A helical minibinder against a DUF551 domain protein

The starting design was a 94-residue helical minibinder that lay with its second and third helices across the strands and loops of its target, a DUF551 domain-containing protein from Micrococcaceae. All structures and binding outcomes described here were computed predictions, not measurements.

Target sequence: MGLFNKPTKFVLDGAEYEHADPHPEHESGSVTRFESRTEPEVIALVPLVGGGTVEVHGYATFYSKDWVDVVWTDEGAQHMSCWVPAPDVRRPDEGEWRGRYVQF

Starting binder sequence: MKKQLKKIKRISKKLEKQFDEVDEVLREKAPGDADLRTTLYQAERFFNFLFEFFEAKAQGKEISDLIKQSVKNNSKRYGKQYKELLKEVEKLKQ

Co-folded model of the target and the binder:
């Protein structure tokens, strides 16, 4: 489990946060990956060290019954990821998504 | 320029096949380990982004500071993560 440390600190709106990096247990075969280039835009309440959440605008990459793995790019151009409880992840309304998509 | 683009695309296609092969091993040998699968996919997403970066350079396209910074900030970590992942995959095959 902690074999592949990933960055946990990130910047949004000029403020630094640290996500809690949950490692949920999943039933074998219960984790599904979205097909490449079909990852939906999502708005997620990412859990923080010390409690509470912060809203990020990103993409969903994997999901299970109770969890969604959400990715986003922070203001320092770091590629972030975090498992987020499924009730805290939703699809944006039209025009609501403000995520940073690093592409050409 | 056309020669460089063909080489980049060939390497990208070869690595895509490797990602699929590694994911198949992970699903067969470690089906309950979501961390290994997400680590693989996050590396895959970064390498695809990196190939697009090199394609844009070969085409003479302007590249934003955000994209240049993203390559600078993330390349070493993902390279290291992927190498470590491949070592774990070899252990699983044994």
């Amino acid at each position: 489990m902690g074999l592949f440390n990933k960055p946990t600190k990130f910047v949004l709106d000029g403020a630094e946060y640290e996500h809690a990096d949950p490692h949920p247990e999943h039933e074998s075969g219960s984790v599904t990956r979205f097909e490449s280039r079909t990852e939906p835009e999502v708005i997620a309440l990412v859990p923080l060290v010390g409690g509470g959440t912060v809203e990020v605008h990103g993409y969903a990459t994997f999901y299970s019954k109770d969890w969604v793995d959400v990715v986003w790019t922070d203001e320092g151009a770091q590629h972030m990821s975090c498992w987020v409880p499924a009730p805290d992840v939703r699809r944006p309304d039209e025009g609501e998504w403000r995520g940073r998509y690093v592409q050409f | 320029m056309k020669k460089q683009l063909k080489k980049i695309k060939r390497i990208s296609k070869k690595l895509e096949k490797q990602f699929d092969e590694v994911d198949e091993v992970l699903r067969e040998k470690a089906p309950g380990d979501a961390d290994l699968r997400t680590t693989l996919y996050q590396a895959e997403r970064f390498f695809n982004f990196l190939f697009e970066f090199f394609e844009a350079k070969a085409q003479g396209k302007e590249i934003s500071d955000l994209i240049k910074q993203s390559v600078k900030n993330n390349s070493k970590r993902y390279g290291k993560q992927y190498k470590e992942l491949l070592k774990e995959v070899e252990k699983l095959k044994q």

On the binder's second helix, T38 rested against target F62, D69 and W83, while Y41 lay against target R33, T61 and F62 and hydrogen-bonded to E39. Farther along, binder F49, F53 and A56 gathered around target F104. The third helix made hydrogen bonds to the target backbone at G76, A77 and H79, and both helices met target F4 near the amino terminus.

In trial 1, the variant with D35S, L36Q, I67K and E84D showed much poorer predicted binding than the start. Binder S35 lost the aspartate's contact with target M1 and its hydrogen bond to H23, and Q36 lost the leucine's contact with target F4. Binder K67 and D84 kept their partners. Trading leucine for an amide beside an aromatic ring plausibly contributed, though no replacement was isolated.

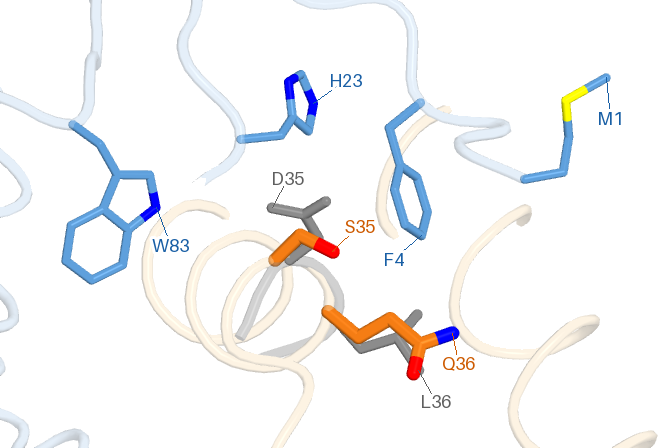
Binder D35S and L36Q, with old side chains in gray and new ones in orange, are shown with target M1, F4, H23 and W83 in blue. Here and below, any dashes link polar atoms that lie close in one sampled model; the discussion ignores those that don't recur across predictions.

In trial 2, the D35E variant was predicted to bind worse than the starting design, which remained the current lead. The glutamate preserved the charge and the hydrogen bond to target H23 but no longer nestled against M1 and H23. In this setting, the longer side chain apparently fitted less closely.

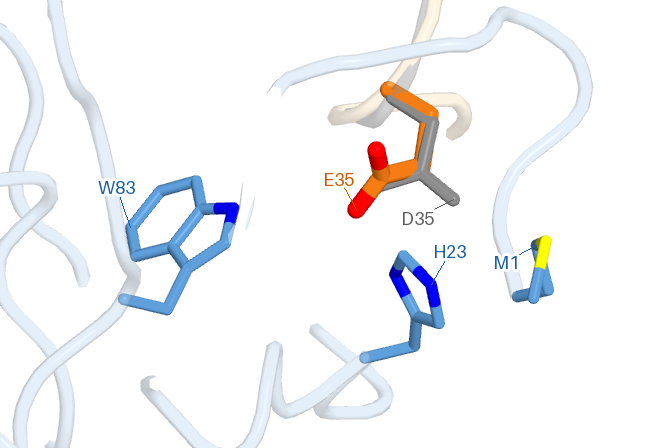
Binder D35E is shown with target M1, H23 and W83.

In trial 3, T38V yielded a binder expected to grip the target more firmly than the current lead. Valine touched the same target residues as threonine, F62, D69 and W83. Nearby, binder A34 gained contact with target V31, and binder D35 a hydrogen bond to target W83. Valine has nearly the shape of threonine, with a methyl in place of the hydroxyl, which probably suited the aromatic neighbors better. This variant became the current lead.

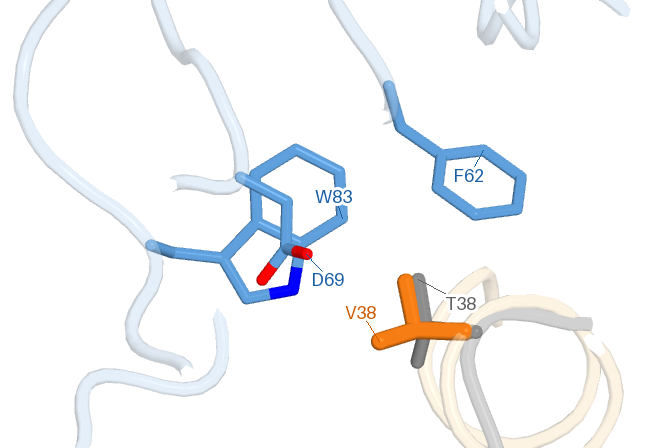
Binder T38V is shown with target F62, D69 and W83.

In trial 4, taking on A34P, F53N, L66I and Y78L brought a large predicted loss of binding. Binder P34 added contact with target W83, but N53, I66 and L78 let go of target F104, V102 and H79, respectively. The salt bridge from binder R45 to target E39 also disappeared. Smaller or differently branched side chains seemed unable to reach the surfaces their predecessors had covered.

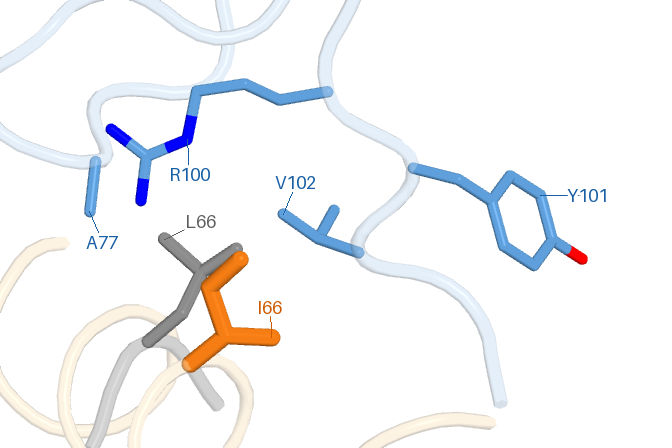
Binder L66I is shown with target A77, R100, Y101 and V102.

In trial 5, the variant with P31N, R37V, R45N and F46Y showed far poorer computed binding. Binder N31 formed hydrogen bonds with target S28, and Y46 stayed against target H79. However, binder V37 could not make the arginine's hydrogen bond to the backbone of target V31, and neutral N45 gave up the salt bridge to target E39. Losing the reach and charge of the arginines may have outweighed the new bonds.

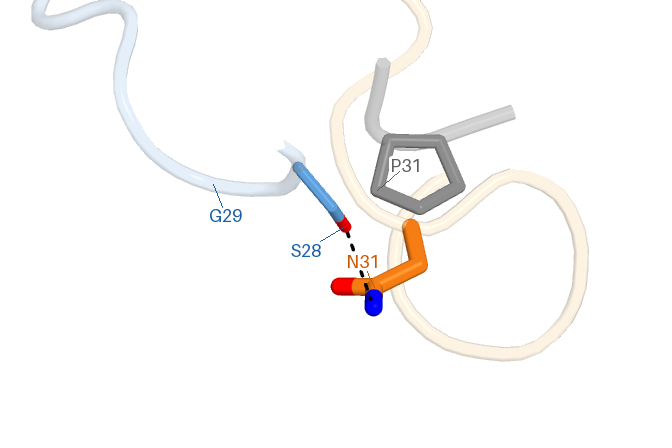
Binder P31N is shown with target S28 and G29.

In trial 6, the Y41T variant was predicted to bind worse. Tyrosine had spanned target R33, T61 and F62 and hydrogen-bonded to E39, whereas threonine reached only F62. Both carry a hydroxyl, so the result suggested that the site rewarded a broad ring holding that group well away from the helix.

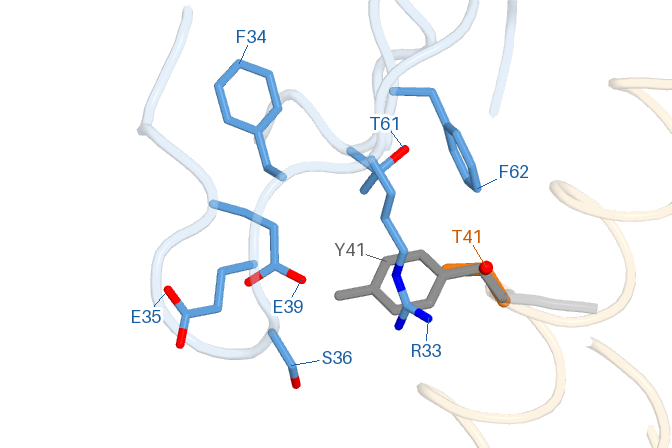
Binder Y41T is shown with target residues including R33, E39, T61 and F62.

In trial 7, Q42H, F49I, K80E and E84K yielded a binder with a firmer predicted grip. Binder H42 kept the hydrogen bond to target D69 and added contact with V71, as a ring with polar nitrogens can. Binder I49 retained target V102 but lost F104, E80 lacked the lysine's faint contact with target N5, and K84 remained against target F4. Elsewhere, binder S70 and Q81 gained hydrogen bonds to target H79 and the N5 backbone, respectively. The credit could not be divided, and all four replacements passed into the current lead.

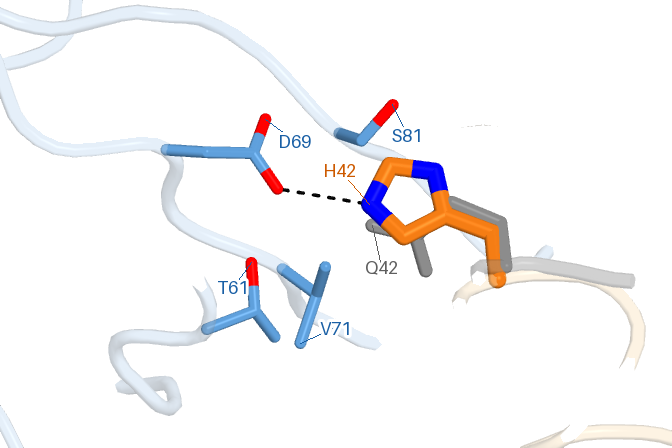
Binder Q42H is shown with target T61, D69, V71 and S81.

In trial 8, adopting A34S, L36V, Y41A and Y78R meant a large loss of modeled binding. Binder A41 still touched target R33 and F62 but lost S36, T61 and the hydrogen bond to E39. The other replacements loosened contacts: binder S34 with target H26 and V31, V36 with target F4, and R78 with target H79. A new salt bridge from binder E44 to target R33 apparently could not offset the thinner packing.

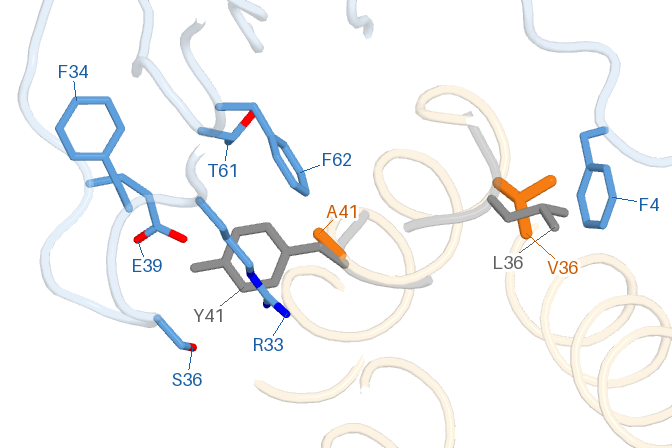
Binder Y41A and L36V are shown with target residues including F4, R33, E39 and F62.

In trial 9, the variant with V38F, F46L and I49L showed much poorer predicted binding. It could not be placed reliably on the target, so no new contacts could explain the result. Phenylalanine may have been too bulky for the space valine had occupied against target F62 and W83, but this remained conjecture.

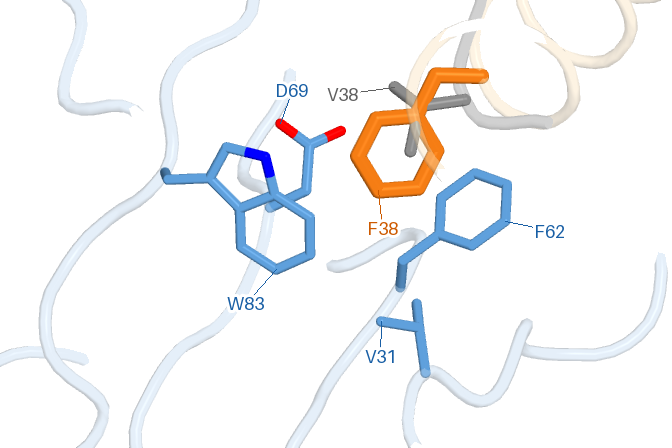
Binder V38F is shown with target V31, F62, D69 and W83.

In trial 10, the variant with V38S, F46A, I49M and K84E was computed to bind worse. Binder S38 only grazed the target where valine had rested on F62 and W83, and M49 lost target V102. Contacts at binder positions 46 and 84 changed little, but Y41 lost its hydrogen bond to target E39. Small, polar serine probably filled the aromatic site poorly, although the accompanying replacements may have shared the blame.

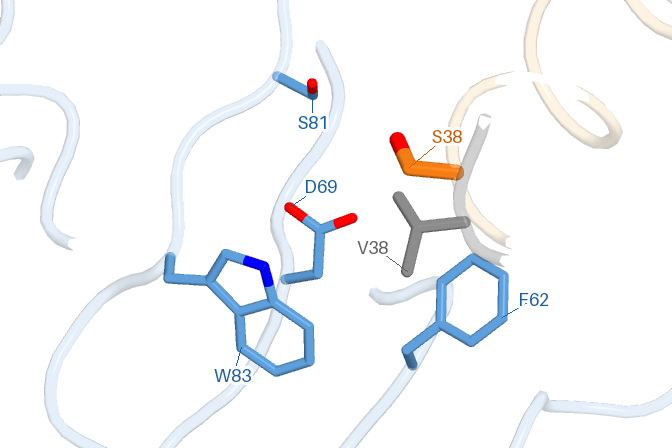
Binder V38S is shown with target F62, D69, S81 and W83.

In trial 11, S70N yielded a binder expected to hold the target less firmly. Asparagine kept the hydrogen bond to target H79 and even added contact with V102, yet binder I63 lost target F104 and binder L66 lost target R100. The larger side chain may have gained its own contact by displacing its neighbors.

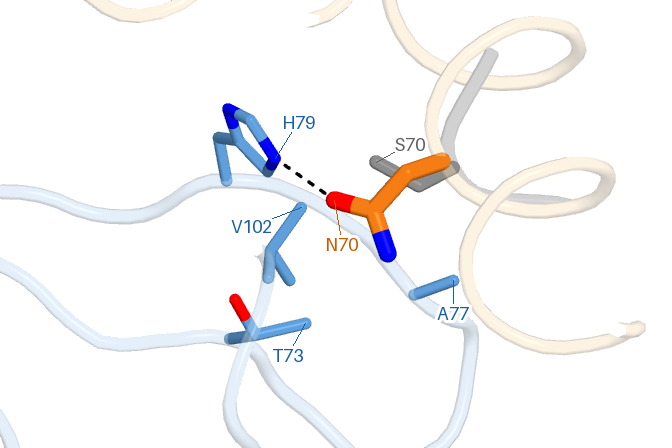
Binder S70N is shown with target T73, A77, H79 and V102.

In trial 12, taking on P31E, Y41F, F46Y and Q81F resulted in a large predicted loss of binding. Binder F41 still lay against target R33, T61 and F62 but had no hydroxyl to offer E39, which also lost its salt bridge to binder R45. Binder E31 made no lasting contact, Y46 only brushed target H79, and F81 lay along target F4, N5 and K6 without the glutamine's hydrogen bond to the N5 backbone. Nonpolar contact seemed a poor substitute for these polar links.

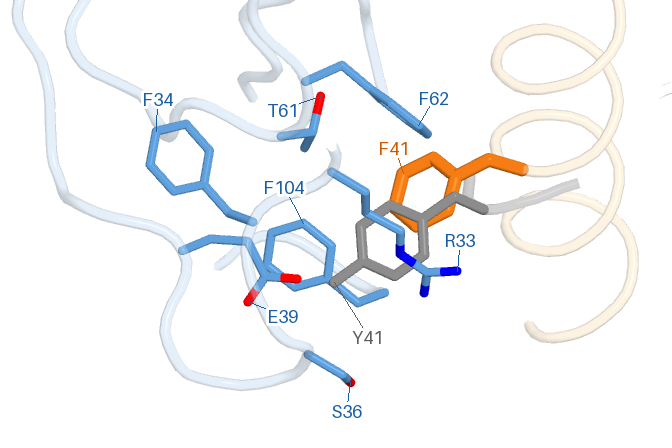
Binder Y41F is shown with target residues including R33, E39, T61 and F62.

In trial 13, the variant with V38E, E52D, L66E and K84Q showed far poorer modeled binding. Binder E38 formed a salt bridge with target K6 and hydrogen bonds to S81 and W83, but it also placed a negative charge beside target D69. Binder E66 gave up the leucine's close fit against target A77, R100 and V102, while D52 and Q84 kept their partners. Charge repulsion, the cost of stripping water from a carboxylate and lost nonpolar contact were all plausible causes.

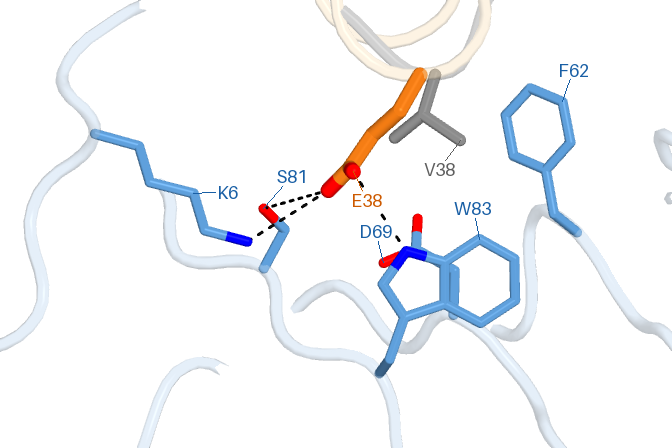
Binder V38E is shown with target K6, F62, D69, S81 and W83.

In trial 14, the variant with F46P, I67E and L85I was predicted to bind much worse. Binder P46 skimmed target H79 and I85 touched target F4, much as before. Target F104, however, lost contact with binder positions 67, 56 and 63. Glutamate is a poor partner for a phenyl ring, and proline can distort a helix, so either might have opened this cluster.

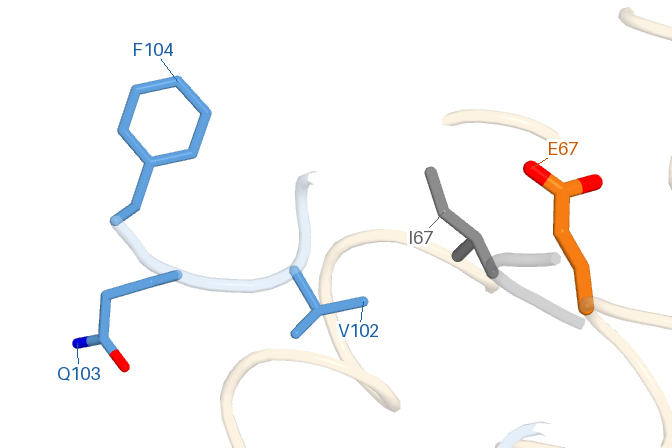
Binder I67E is shown with target V102, Q103 and F104.

In trial 15, K6R, D35E and Q81N yielded a binder predicted to grip more firmly. Binder N81, a shorter amide, kept the contact with target F4 and the hydrogen bond to the N5 backbone while also settling against N5. Binder R77 gained contact with target N5, and binder I67 with target Q103. Binder R6 made no lasting contact, and E35 only brushed target H23. D35E had been unfavorable alone, but the aspartate's contacts had since become marginal, perhaps leaving little to lose. A closer fit around target N5 was a possible, unisolated cause of the gain. All three replacements entered the current lead.

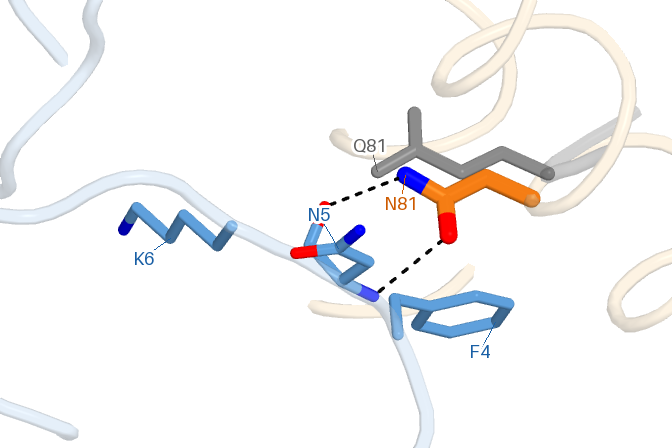
Binder Q81N is shown with target F4, N5 and K6.

In trial 16, adopting T39A led to a loss of computed binding. Alanine still touched target F4, and contacts appeared elsewhere along the target's amino terminus, but binder V38 lost target W83 and binder R45 lost its salt bridge to target E39. Threonine's extra bulk may have helped to seat the second helix.

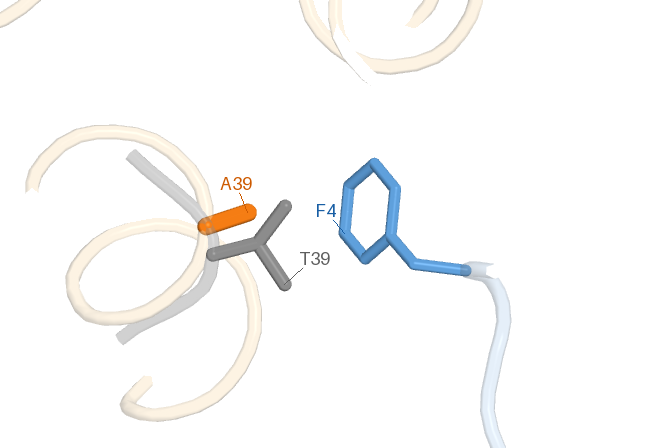
Binder T39A is shown with target F4.

In trial 17, the variant with Y41W, F46L, S70H and R77H showed much poorer predicted binding. The binder shifted on the target, and W41 lay against target P40, V42, V89, R90 and R91 instead of the tyrosine's partners. Binder L46 and H70 left target H79 for the vicinity of target T38, H77 lost the arginine's contacts, and H42 parted from target D69 and V71. The larger residues at binder positions 41 and 70 may not have fitted the earlier arrangement.

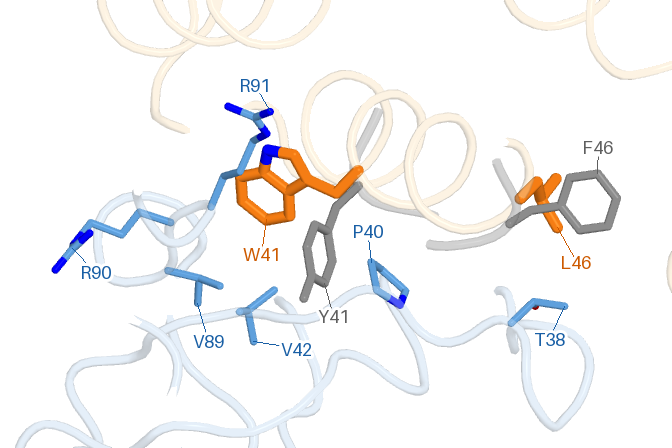
Binder Y41W and L46, from F46L, are shown with target T38, P40, V42, V89, R90 and R91, with the old binder laid onto the new pose.

The best design overall was that of trial 15, carrying K6R, D35E, T38V, Q42H, F49I, K80E, Q81N and E84K. Its predicted binding was far better than that of the start, and its interface was modeled with confidence.

Final binder sequence: MKKQLRKIKRISKKLEKQFDEVDEVLREKAPGDAELRVTLYHAERFFNILFEFFEAKAQGKEISDLIKQSVKNNSKRYGENYKKLLKEVEKLKQ

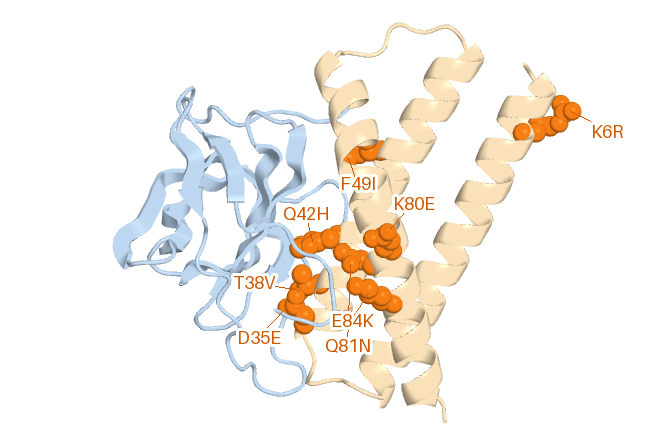
The final complex is shown with the target in pale blue, the binder in pale orange and the side chains that differ from the start as orange spheres.

On the binder's second helix, the predictions favored a compact nonpolar valine at 38 against target F62 and W83, threonine over alanine at 39, and tyrosine at 41, with its ring on target R33, T61 and F62 and its hydroxyl toward E39. On the third helix, they favored a small hydrogen-bonding serine at 70 beside target H79. Single replacements supported each of these preferences.

With less certainty, the combined replacements favored histidine at binder 42 for target D69 and V71, arginine at 45 for target E39, and a short amide at 81 for target N5. They also favored nonpolar side chains at binder 36 against target F4, at 66 against target V102, and at 53 and 67 around target F104. The predictions argued against bulk, charge or polarity at binder 38, any tested substitute for Y41, enlargement at 70, proline at 46 within the helix, and polar replacements in those nonpolar patches.